# Minibinder design against a CBM2 domain-containing protein

The target was a CBM2 domain-containing protein from an Actinomycetota bacterium.

Target sequence: MNSAPGQPIAMGLNTSVSTRQVSIVDGTKVKVGVSGSYNINFSAQLLHTSNDATSVDIWLRVNGSDVPASNTQLNFSKKDERYIAAWNFMVDLQANDYVQLMWFSNEPTMRLAYSGPGIAPVRPAVPSLIVTINQVG

Starting binder sequence: ENPYDFLDNFPEEAREVLKNLPEQPKEQVRELYEQMSEEEIKKVTVENIPLKDGYIVLVTFPKGGRYTFIIIDQ

Predicted structure:
């Protein structure tokens, strides 16, 4: 999934689903059902598909508001560069709060890319995005 | 030599679900496993929720709470 044309966008989970404690709403929002302190991890497979040098910003929103100082910037300079962006956020959430992983690039062809299983040698697939949410307090 | 053989110590119905997780979630499970007693490990439950473009795995630890893993395959 690419950023919109030069605008911040939430990373797509591409579904709506409800579980007992966590739900995905409107395809991008991860909503919690219980107040607490949460660890939110992610792993995003970034693929740079142009010859133009660019950057990618990744940060967290809670209830539509950017979390201060949560942004990290990555730089890409070569076509077909791949990078696994993976870190975590620790946030206090109230019941019914939602979070979104936000990203931005001025390069509209920047992608979150799935890689299928390898065959020489056999290797597992690489998901485009992994999001982990657990309550820690 | 299989770094994930520890998963065989979980209840039988959890093993396949946990073994199919990507490496990052499996390492998180390992960290929790290393802090649990045998009694606690046997009480772990899992739920796998298929999605159109991926899946969700819920892992419930008796003292560690619930982990929600959301895996996107596109």
């Amino acid at each position: 999934m690419n950023s919109a044309p030069g605008q911040p966008i939430a990373m797509g989970l591409n579904t709506s689903v409800s579980t007992r404690q966590v739900s995905i709403v409107d395809g991008t929002k991860v909503k919690v059902g219980v107040s607490g302190s949460y660890n939110i991890n992610f792993s995003a497979q970034l693929l740079h598909t142009s010859n133009d040098a660019t950057s990618v910003d990744i940060w967290l929103r809670v209830n539509g508001s950017d979390v201060p100082a949560s942004n990290t910037q990555l730089n890409f300079s070569k076509k077909d560069e791949r990078y696994i962006a993976a870190w975590n956020f620790m946030v206090d959430l109230q019941a019914n709060d939602y979070v979104q992983l936000m990203w931005f690039s001025n390069e509209p062809t920047m992608r979150l890319a799935y890689s299928g299983p390898g065959i020489a040698p056999v290797r597992p697939a690489v998901p485009s995005l992994i999001v982990t949410i657990n309550q820690v307090g | 030599e299989n770094p994930y053989d520890f998963l065989d110590n979980f209840p039988e119905e959890a093993r396949e679900v946990l073994k199919n997780l990507p490496e990052q979630p499996k390492e998180q499970v390992r960290e929790l496993y290393e802090q649990m007693s045998e009694e606690e490990i046997k009480k772990v439950t899992v739920e796998n929720i298929p999605l159109k473009d991926g899946y969700i795995v819920l892992v419930t630890f008796p003292k560690g709470g619930r982990y929600t893993f959301i895996i996107i395959d596109q």

Every complex described here was modelled, and every outcome is a prediction drawn from those models rather than a measurement.

## Beside the target loop from L13 to Q21

The first round made the substitution R66M in the binder's third strand, and predicted binding improved over the starting design. The arginine had placed its positive charge close to target R20, whereas methionine lay against target R20 and Q21. Replacing a repulsive charge with a flexible, neutral side chain probably explains the gain, although binder D53 also picked up a hydrogen bond to target N14. R66M was carried forward.

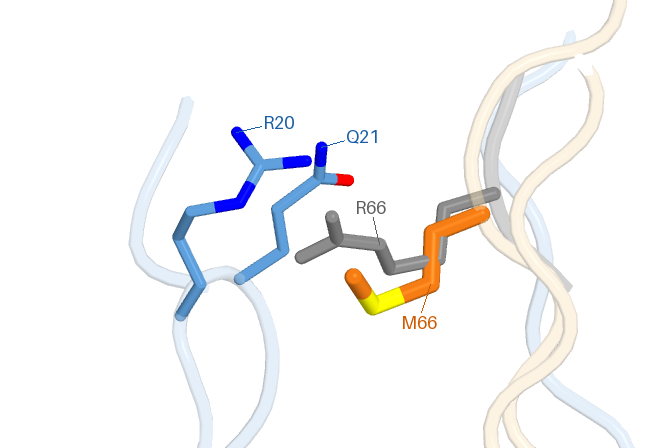
R66M beside target R20 and Q21, with the old side chain in gray, the new one in orange and target residues in blue. Here and below, any dashes link polar atoms that lie close in one sampled model; the text counts only contacts that most of the models share.

Round 2 added D53T, in a binder loop, and gave a better predicted binder than R66M alone. The aspartate had hydrogen-bonded to target N14. Threonine still rested against N14 but bonded to the backbone of target L13 instead. A small, uncharged hydroxyl side chain may suit this spot because it is easier to draw out of water than a carboxylate. D53T was kept.

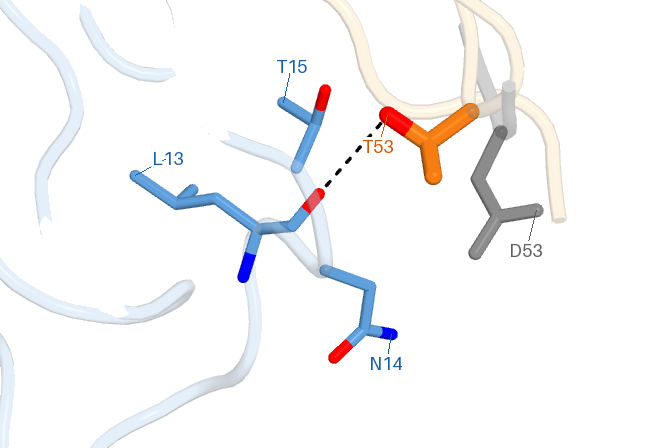
D53T with target L13, N14 and T15.

## The paired strands and their flanks

In round 3, F69A in the third strand scored far below the best design so far. The phenylalanine had covered target T132, from a position between binder residues whose backbones paired with the target strand. With alanine, the binder could not be placed reliably on the target. The ring may have been needed to cover that strand, to support the binder's own fold, or both. F69 stayed.

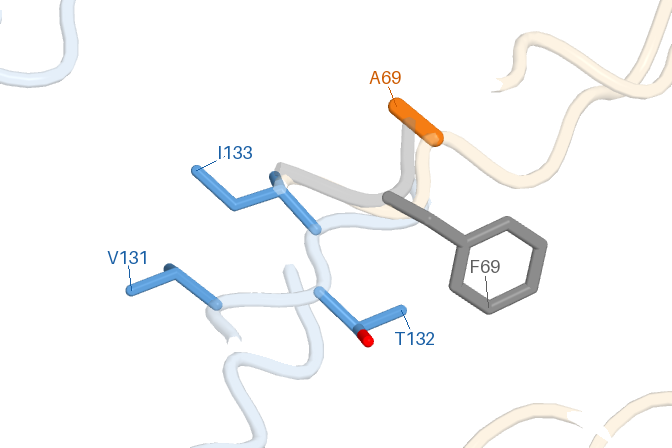
F69A laid onto the earlier design's pose, with target V131, T132 and I133.

Round 4 combined F69M and I72Y, both in the third strand, and the modelled interface deteriorated sharply. Binder I72 had contacted target L13 and L129 while its backbone paired with S128 and L129. In the variant the binder shifted: its Y72 lay by target Y114, A125 and P127, and its M69 took up a backbone bond to target V131, formerly the partner of binder I70. This suggests that the strand slipped out of register, though neither substitution alone can be blamed. Both were dropped.

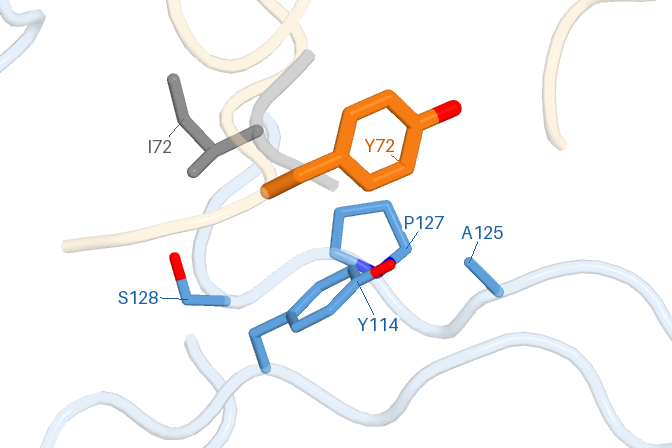
I72Y with target Y114, A125, P127 and S128, the old binder laid onto the new pose.

Round 5 combined L58E in the second strand with D73Q near the C-terminus, and the pair outperformed the best design so far in silico. Binder L58 had simply leaned on target T19. Glutamate extended along target T19, R20 and Q21, hydrogen-bonding to T19 and to the backbone of R20 and Q21. Binder position 73 touched target Y114 before and after. A carboxylate is a good partner for a loop's exposed backbone amides, which makes L58E a plausible source of the gain, but it was not tested alone. Both substitutions were carried forward.

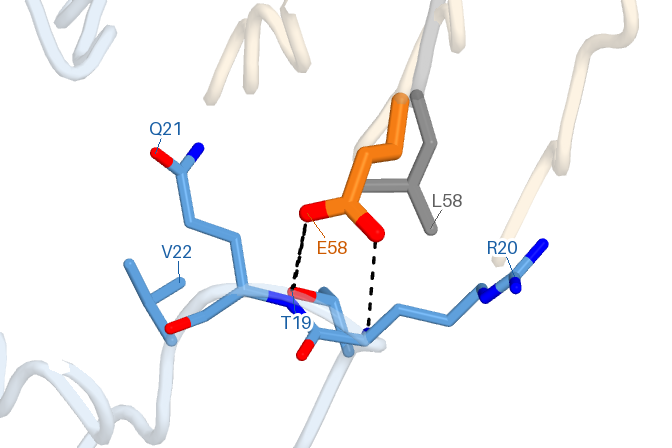
L58E with target T19, R20, Q21 and V22.

In round 6, T68L in the third strand greatly reduced predicted binding. Leucine preserved the contact with target V22 and the backbone pairing with target I133, but could not replace the threonine's hydrogen bond to target Q21. Binder M66 also lost its backbone bond to Q21, and binder E58 no longer lay against target R20. The small polar threonine probably helped seat this target loop, and it was retained.

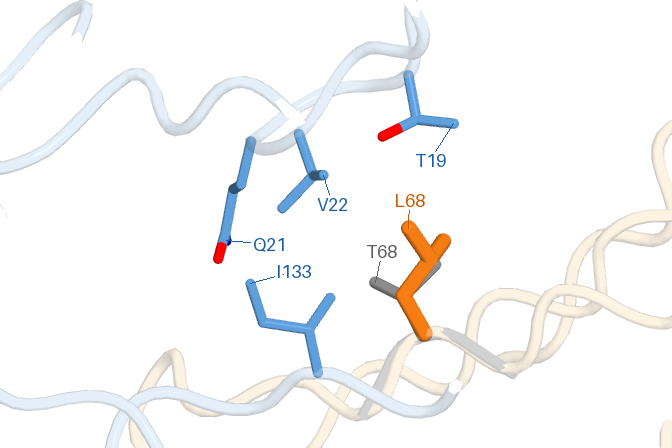
T68L with target T19, Q21, V22 and I133.

Round 7 tried L51T in a binder loop, and predicted binding was essentially unchanged. Leucine had touched target V17, while threonine touched target T15. One peripheral contact seems to have been traded for another of similar worth, and the design kept L51.

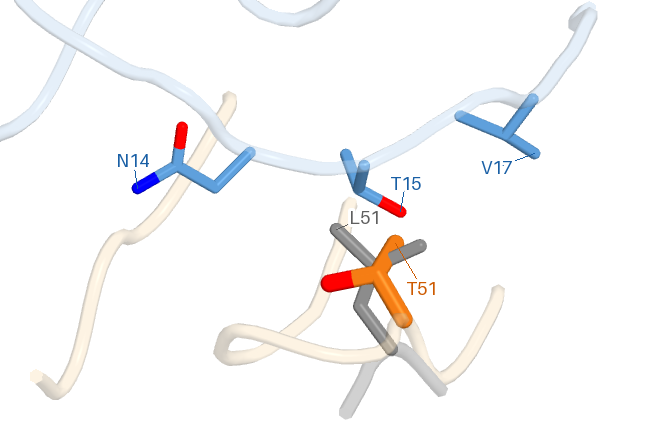
L51T with target N14, T15 and V17.

Round 8 paired E58R with Q74H, at the binder's C-terminus, and produced a much poorer predicted binder. Arginine kept the hydrogen bond to target T19 but lost the glutamate's bonds to the backbone of target R20 and Q21. Histidine kept the glutamine's backbone bond to target S128 and added contacts with target N2, G12, L112 and L129. The weakened hold on the loop may have outweighed these additions, although the two effects were not separated. Neither substitution was kept.

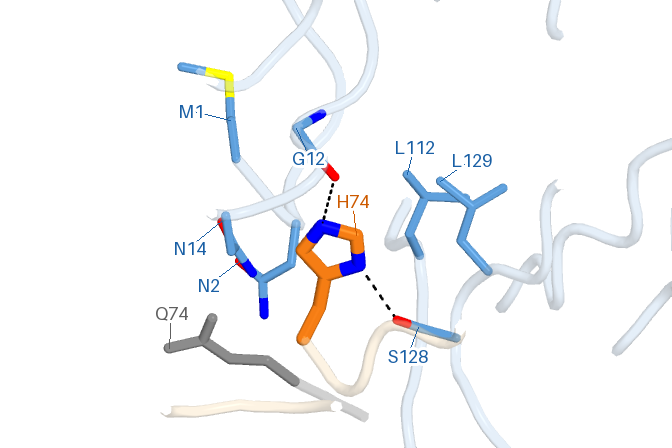
Q74H with target N2, G12, L112, S128, L129 and nearby residues.

In round 9, I56L in the second strand and I70F in the third together scored far below the best design so far. Binder position 56 met target T19 with either side chain. Binder I70, however, had nestled against target I24 and V131 and paired with the V131 backbone, whereas phenylalanine only grazed V131. The ring was possibly too bulky to let the strands close up, though I56L may have contributed. Both isoleucines stayed.

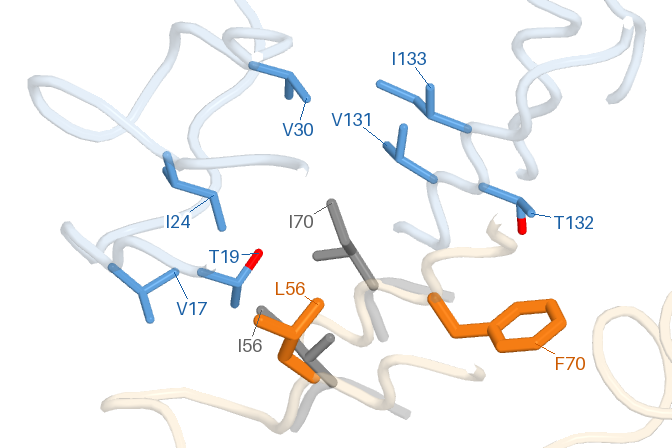
I70F and I56L with target residues including T19, I24, V30 and V131.

## Both faces of the target sheet and the neighbouring loop

Round 10 made Q28A in the binder's third helix and left predicted binding about the same. The glutamine had rested on target T132 and hydrogen-bonded to it, while alanine made no lasting contact with the target. That bond apparently added little, as is common when water can satisfy the same polar groups. The substitution was not adopted.

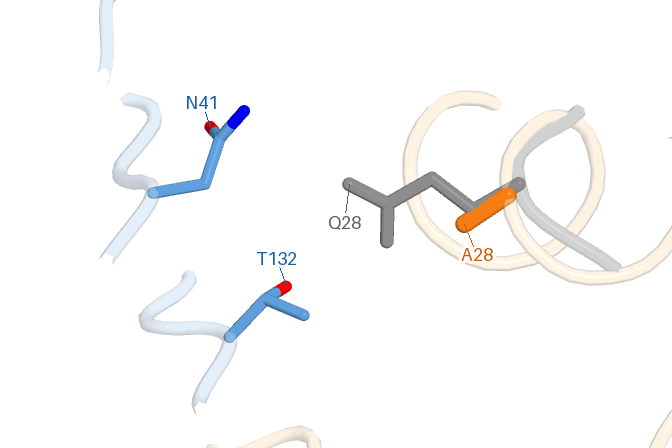
Q28A with target N41 and T132.

Round 11 combined L51F with I71A in the third strand, and the variant underperformed by a wide margin in silico. Binder L51 had touched target V17, and binder I71 had covered target P127 and I130. No dependable binding arrangement emerged for the variant. Since position 51 had tolerated threonine, the loss of hydrophobic bulk at 71 is a reasonable suspect, but a large ring at 51 could have done its own damage. The pair was discarded.

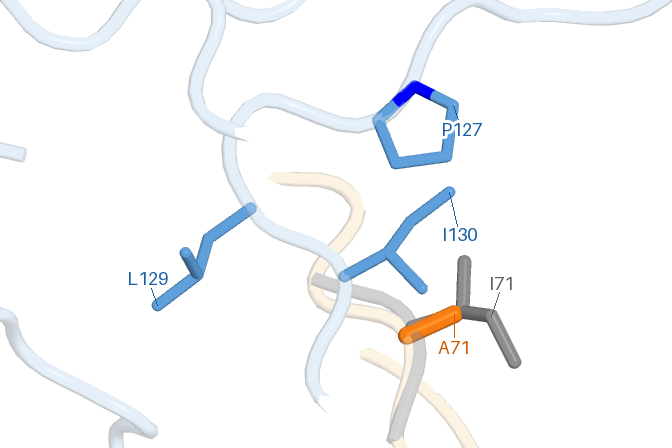
I71A with target P127, L129 and I130.

In round 12, Q28R with T68Y reduced predicted binding. Arginine gave up the bond to target T132 and only brushed target N39 and N134. Tyrosine kept the backbone pairing with target I133 and reached target T19 and the backbone of Q21. Meanwhile binder E58 formed a salt bridge with target R20 but lost its hydrogen bonds to T19 and the R20 backbone. The larger residue at 68 may have disturbed the glutamate's fit, though a role for Q28R cannot be excluded. Neither was carried forward.

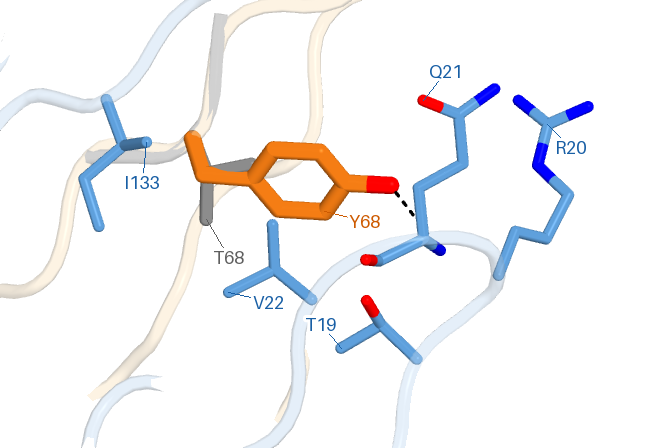
T68Y with target T19, R20, Q21, V22 and I133.

Round 13 joined Q24L, in the third helix, to E58R, and the modelled interface deteriorated greatly. Binder Q24 had hydrogen-bonded to target N41 and S43, whereas leucine made only glancing contact with target F42 and S43. The arginine bonded to target T19 and the R20 backbone, but lost the contact with Q21 and brought a positive charge near R20. Both variants containing E58R thus fared much worse, which fits a preference for glutamate, although each carried a second substitution. The best design so far stood.

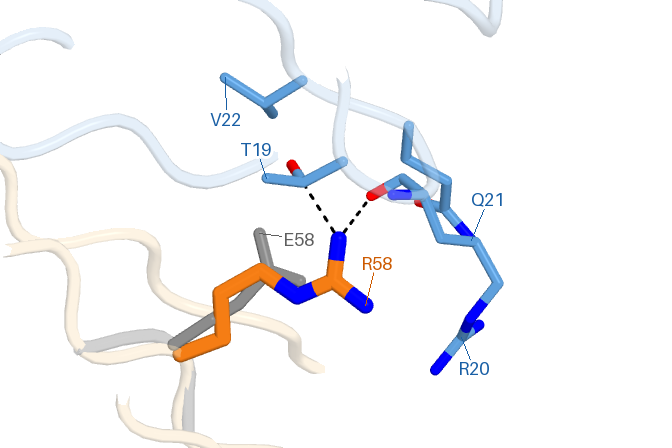
E58R with target T19, R20, Q21 and V22.

In round 14, I70K alone gave a far poorer predicted binder. The isoleucine had sat against target I24 and V131 in the middle of the strand pairing, and with lysine the binder's position on the target became uncertain. Burying a charge among these nonpolar residues would be costly. Together with round 9, this suggests that the site selects for both shape and hydrophobicity. I70 was retained.

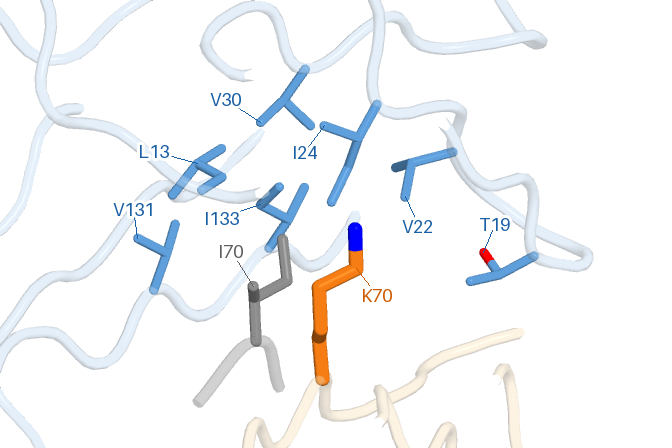
I70K laid onto the earlier design's pose, with target residues including L13, V22, I24, V30, V131 and I133.

## The ends of the strand pairing and the adjoining helix

Round 15 made Y67A near the start of the third strand, and it scored below the best design so far. The tyrosine had lain against target N134 and hydrogen-bonded to it. Alanine only skimmed target Q21, I133 and N134. Binder V59 and T60 gained hydrogen bonds to target Q21, but these apparently did not make up for the missing tyrosine and a looser contact between binder E58 and target R20. Y67 stayed.

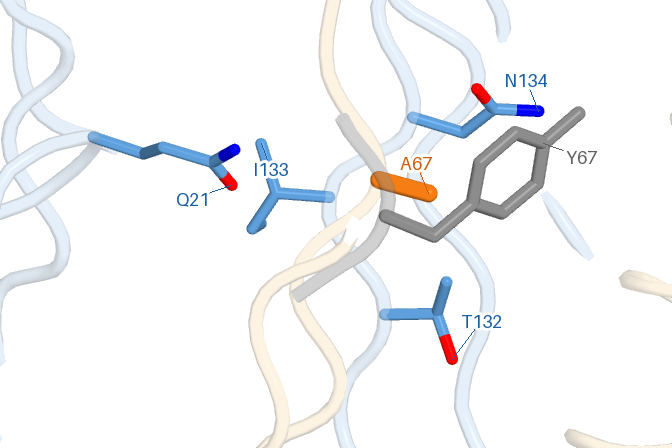
Y67A with target Q21, T132, I133 and N134.

Round 16 combined E47R in the first strand with Q74E, and predicted binding was reduced. Binder E47 had been only just within reach of target R20, and arginine there set two positive charges close together. Binder E74 kept the backbone bond to target S128 and added a hydrogen bond to target N14. Repulsion from R20 would agree with the first round, but the two substitutions were not tested apart. Both were dropped.

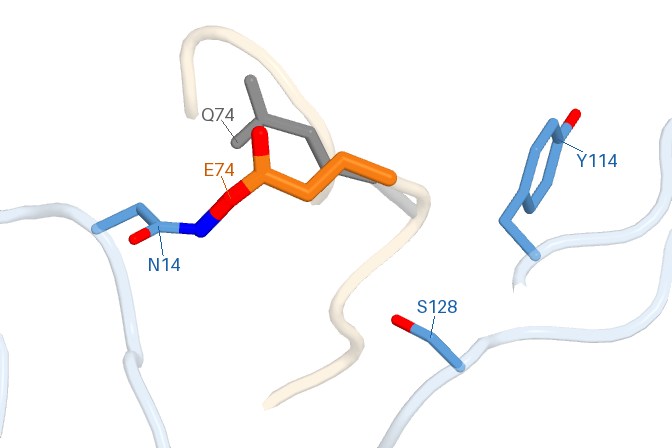
Q74E with target N14, Y114 and S128.

In round 17, P22E in the loop before the third helix, together with Q28K, underperformed severely in silico. Binder P22 had rested against target P127 and I130, and binder Q28 had bonded to target T132. The variant could not be positioned with any certainty. Because position 28 had tolerated alanine, placing a charge against the nonpolar patch at 22 is a plausible cause, though the lysine may also have mattered. Neither was kept.

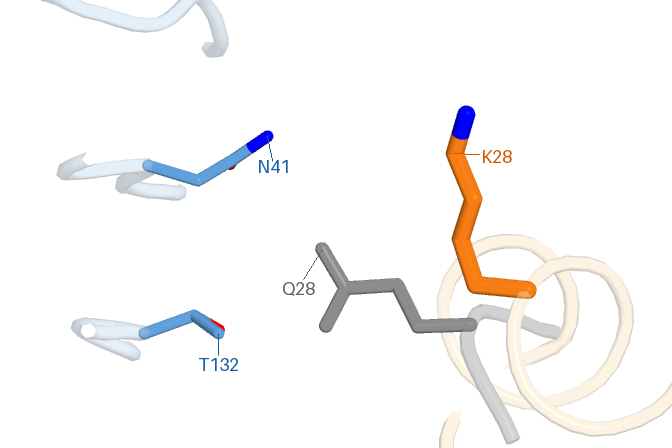
Q28K laid onto the earlier design's pose, with target N41 and T132.

Round 18 introduced Q24E and Y67E, and the result was a much poorer predicted binder. Binder position 24 exchanged its hydrogen bonds to target N41 and S43 for a contact with target A86. Binder position 67 left target N134 and made only a backbone bond to target Q21. A glutamate side chain lacks both glutamine's hydrogen-bond donor and tyrosine's broad ring, so either loss could have contributed. The pair was not adopted.

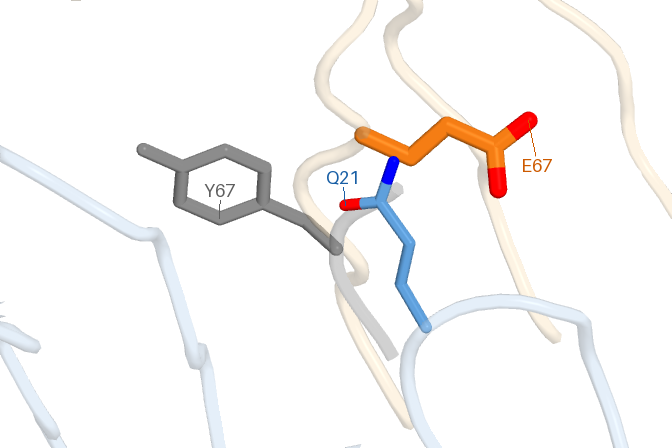
Y67E with target Q21, the old binder laid onto the new pose.

## The whole interface

The best design overall came from round 5 and carried R66M, D53T, L58E and D73Q. It was a far better predicted binder than the starting design, and its interface was modelled with confidence.

Final binder sequence: ENPYDFLDNFPEEAREVLKNLPEQPKEQVRELYEQMSEEEIKKVTVENIPLKTGYIVEVTFPKGGMYTFIIIQQ

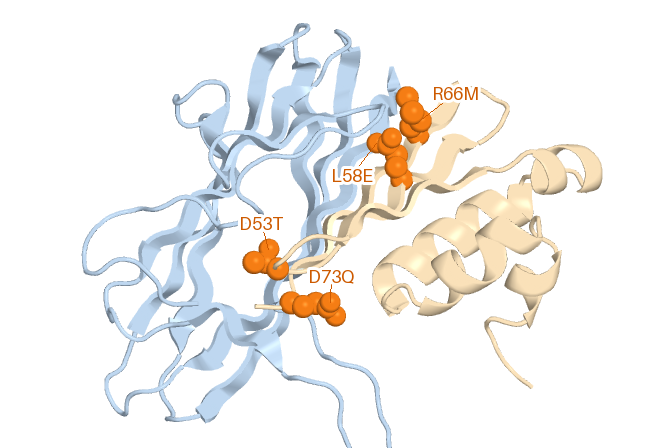
The whole final complex, with the target in pale blue, the binder in pale orange and the side chains that differ from the start as orange spheres.

The predictions favored a binder whose third strand paired with the target strand from S128 to I133, through the backbones of binder T68, I70 and I72. Branched aliphatic side chains suited this core, with binder I70 against target I24 and V131, binder I71 against target P127 and I130, and binder I72 against target L13 and L129. Binder P22 and P25 added nonpolar cover over target I130. Single substitutions gave the clearest support for tyrosine at 67, a small hydroxyl side chain at 68, phenylalanine at 69 and a nonpolar residue at 70. The case for binder P22, I71, I72 and the amide of Q24 rested on paired substitutions.

Along the target loop, the predictions favored threonine at binder position 53, neutral methionine at 66 and glutamate at 58 to bond with the loop backbone, this last introduced together with glutamine at 73. Binder positions 28 and 51 tolerated alanine and threonine respectively, without benefit.

The models argued against positive charge near target R20, larger side chains at binder position 68, a charge or probably a ring at 70, and trimming the third strand's large side chains to alanine. Added contacts at the binder's C-terminus did not improve predicted binding when the fit around target R20 suffered in the same variant.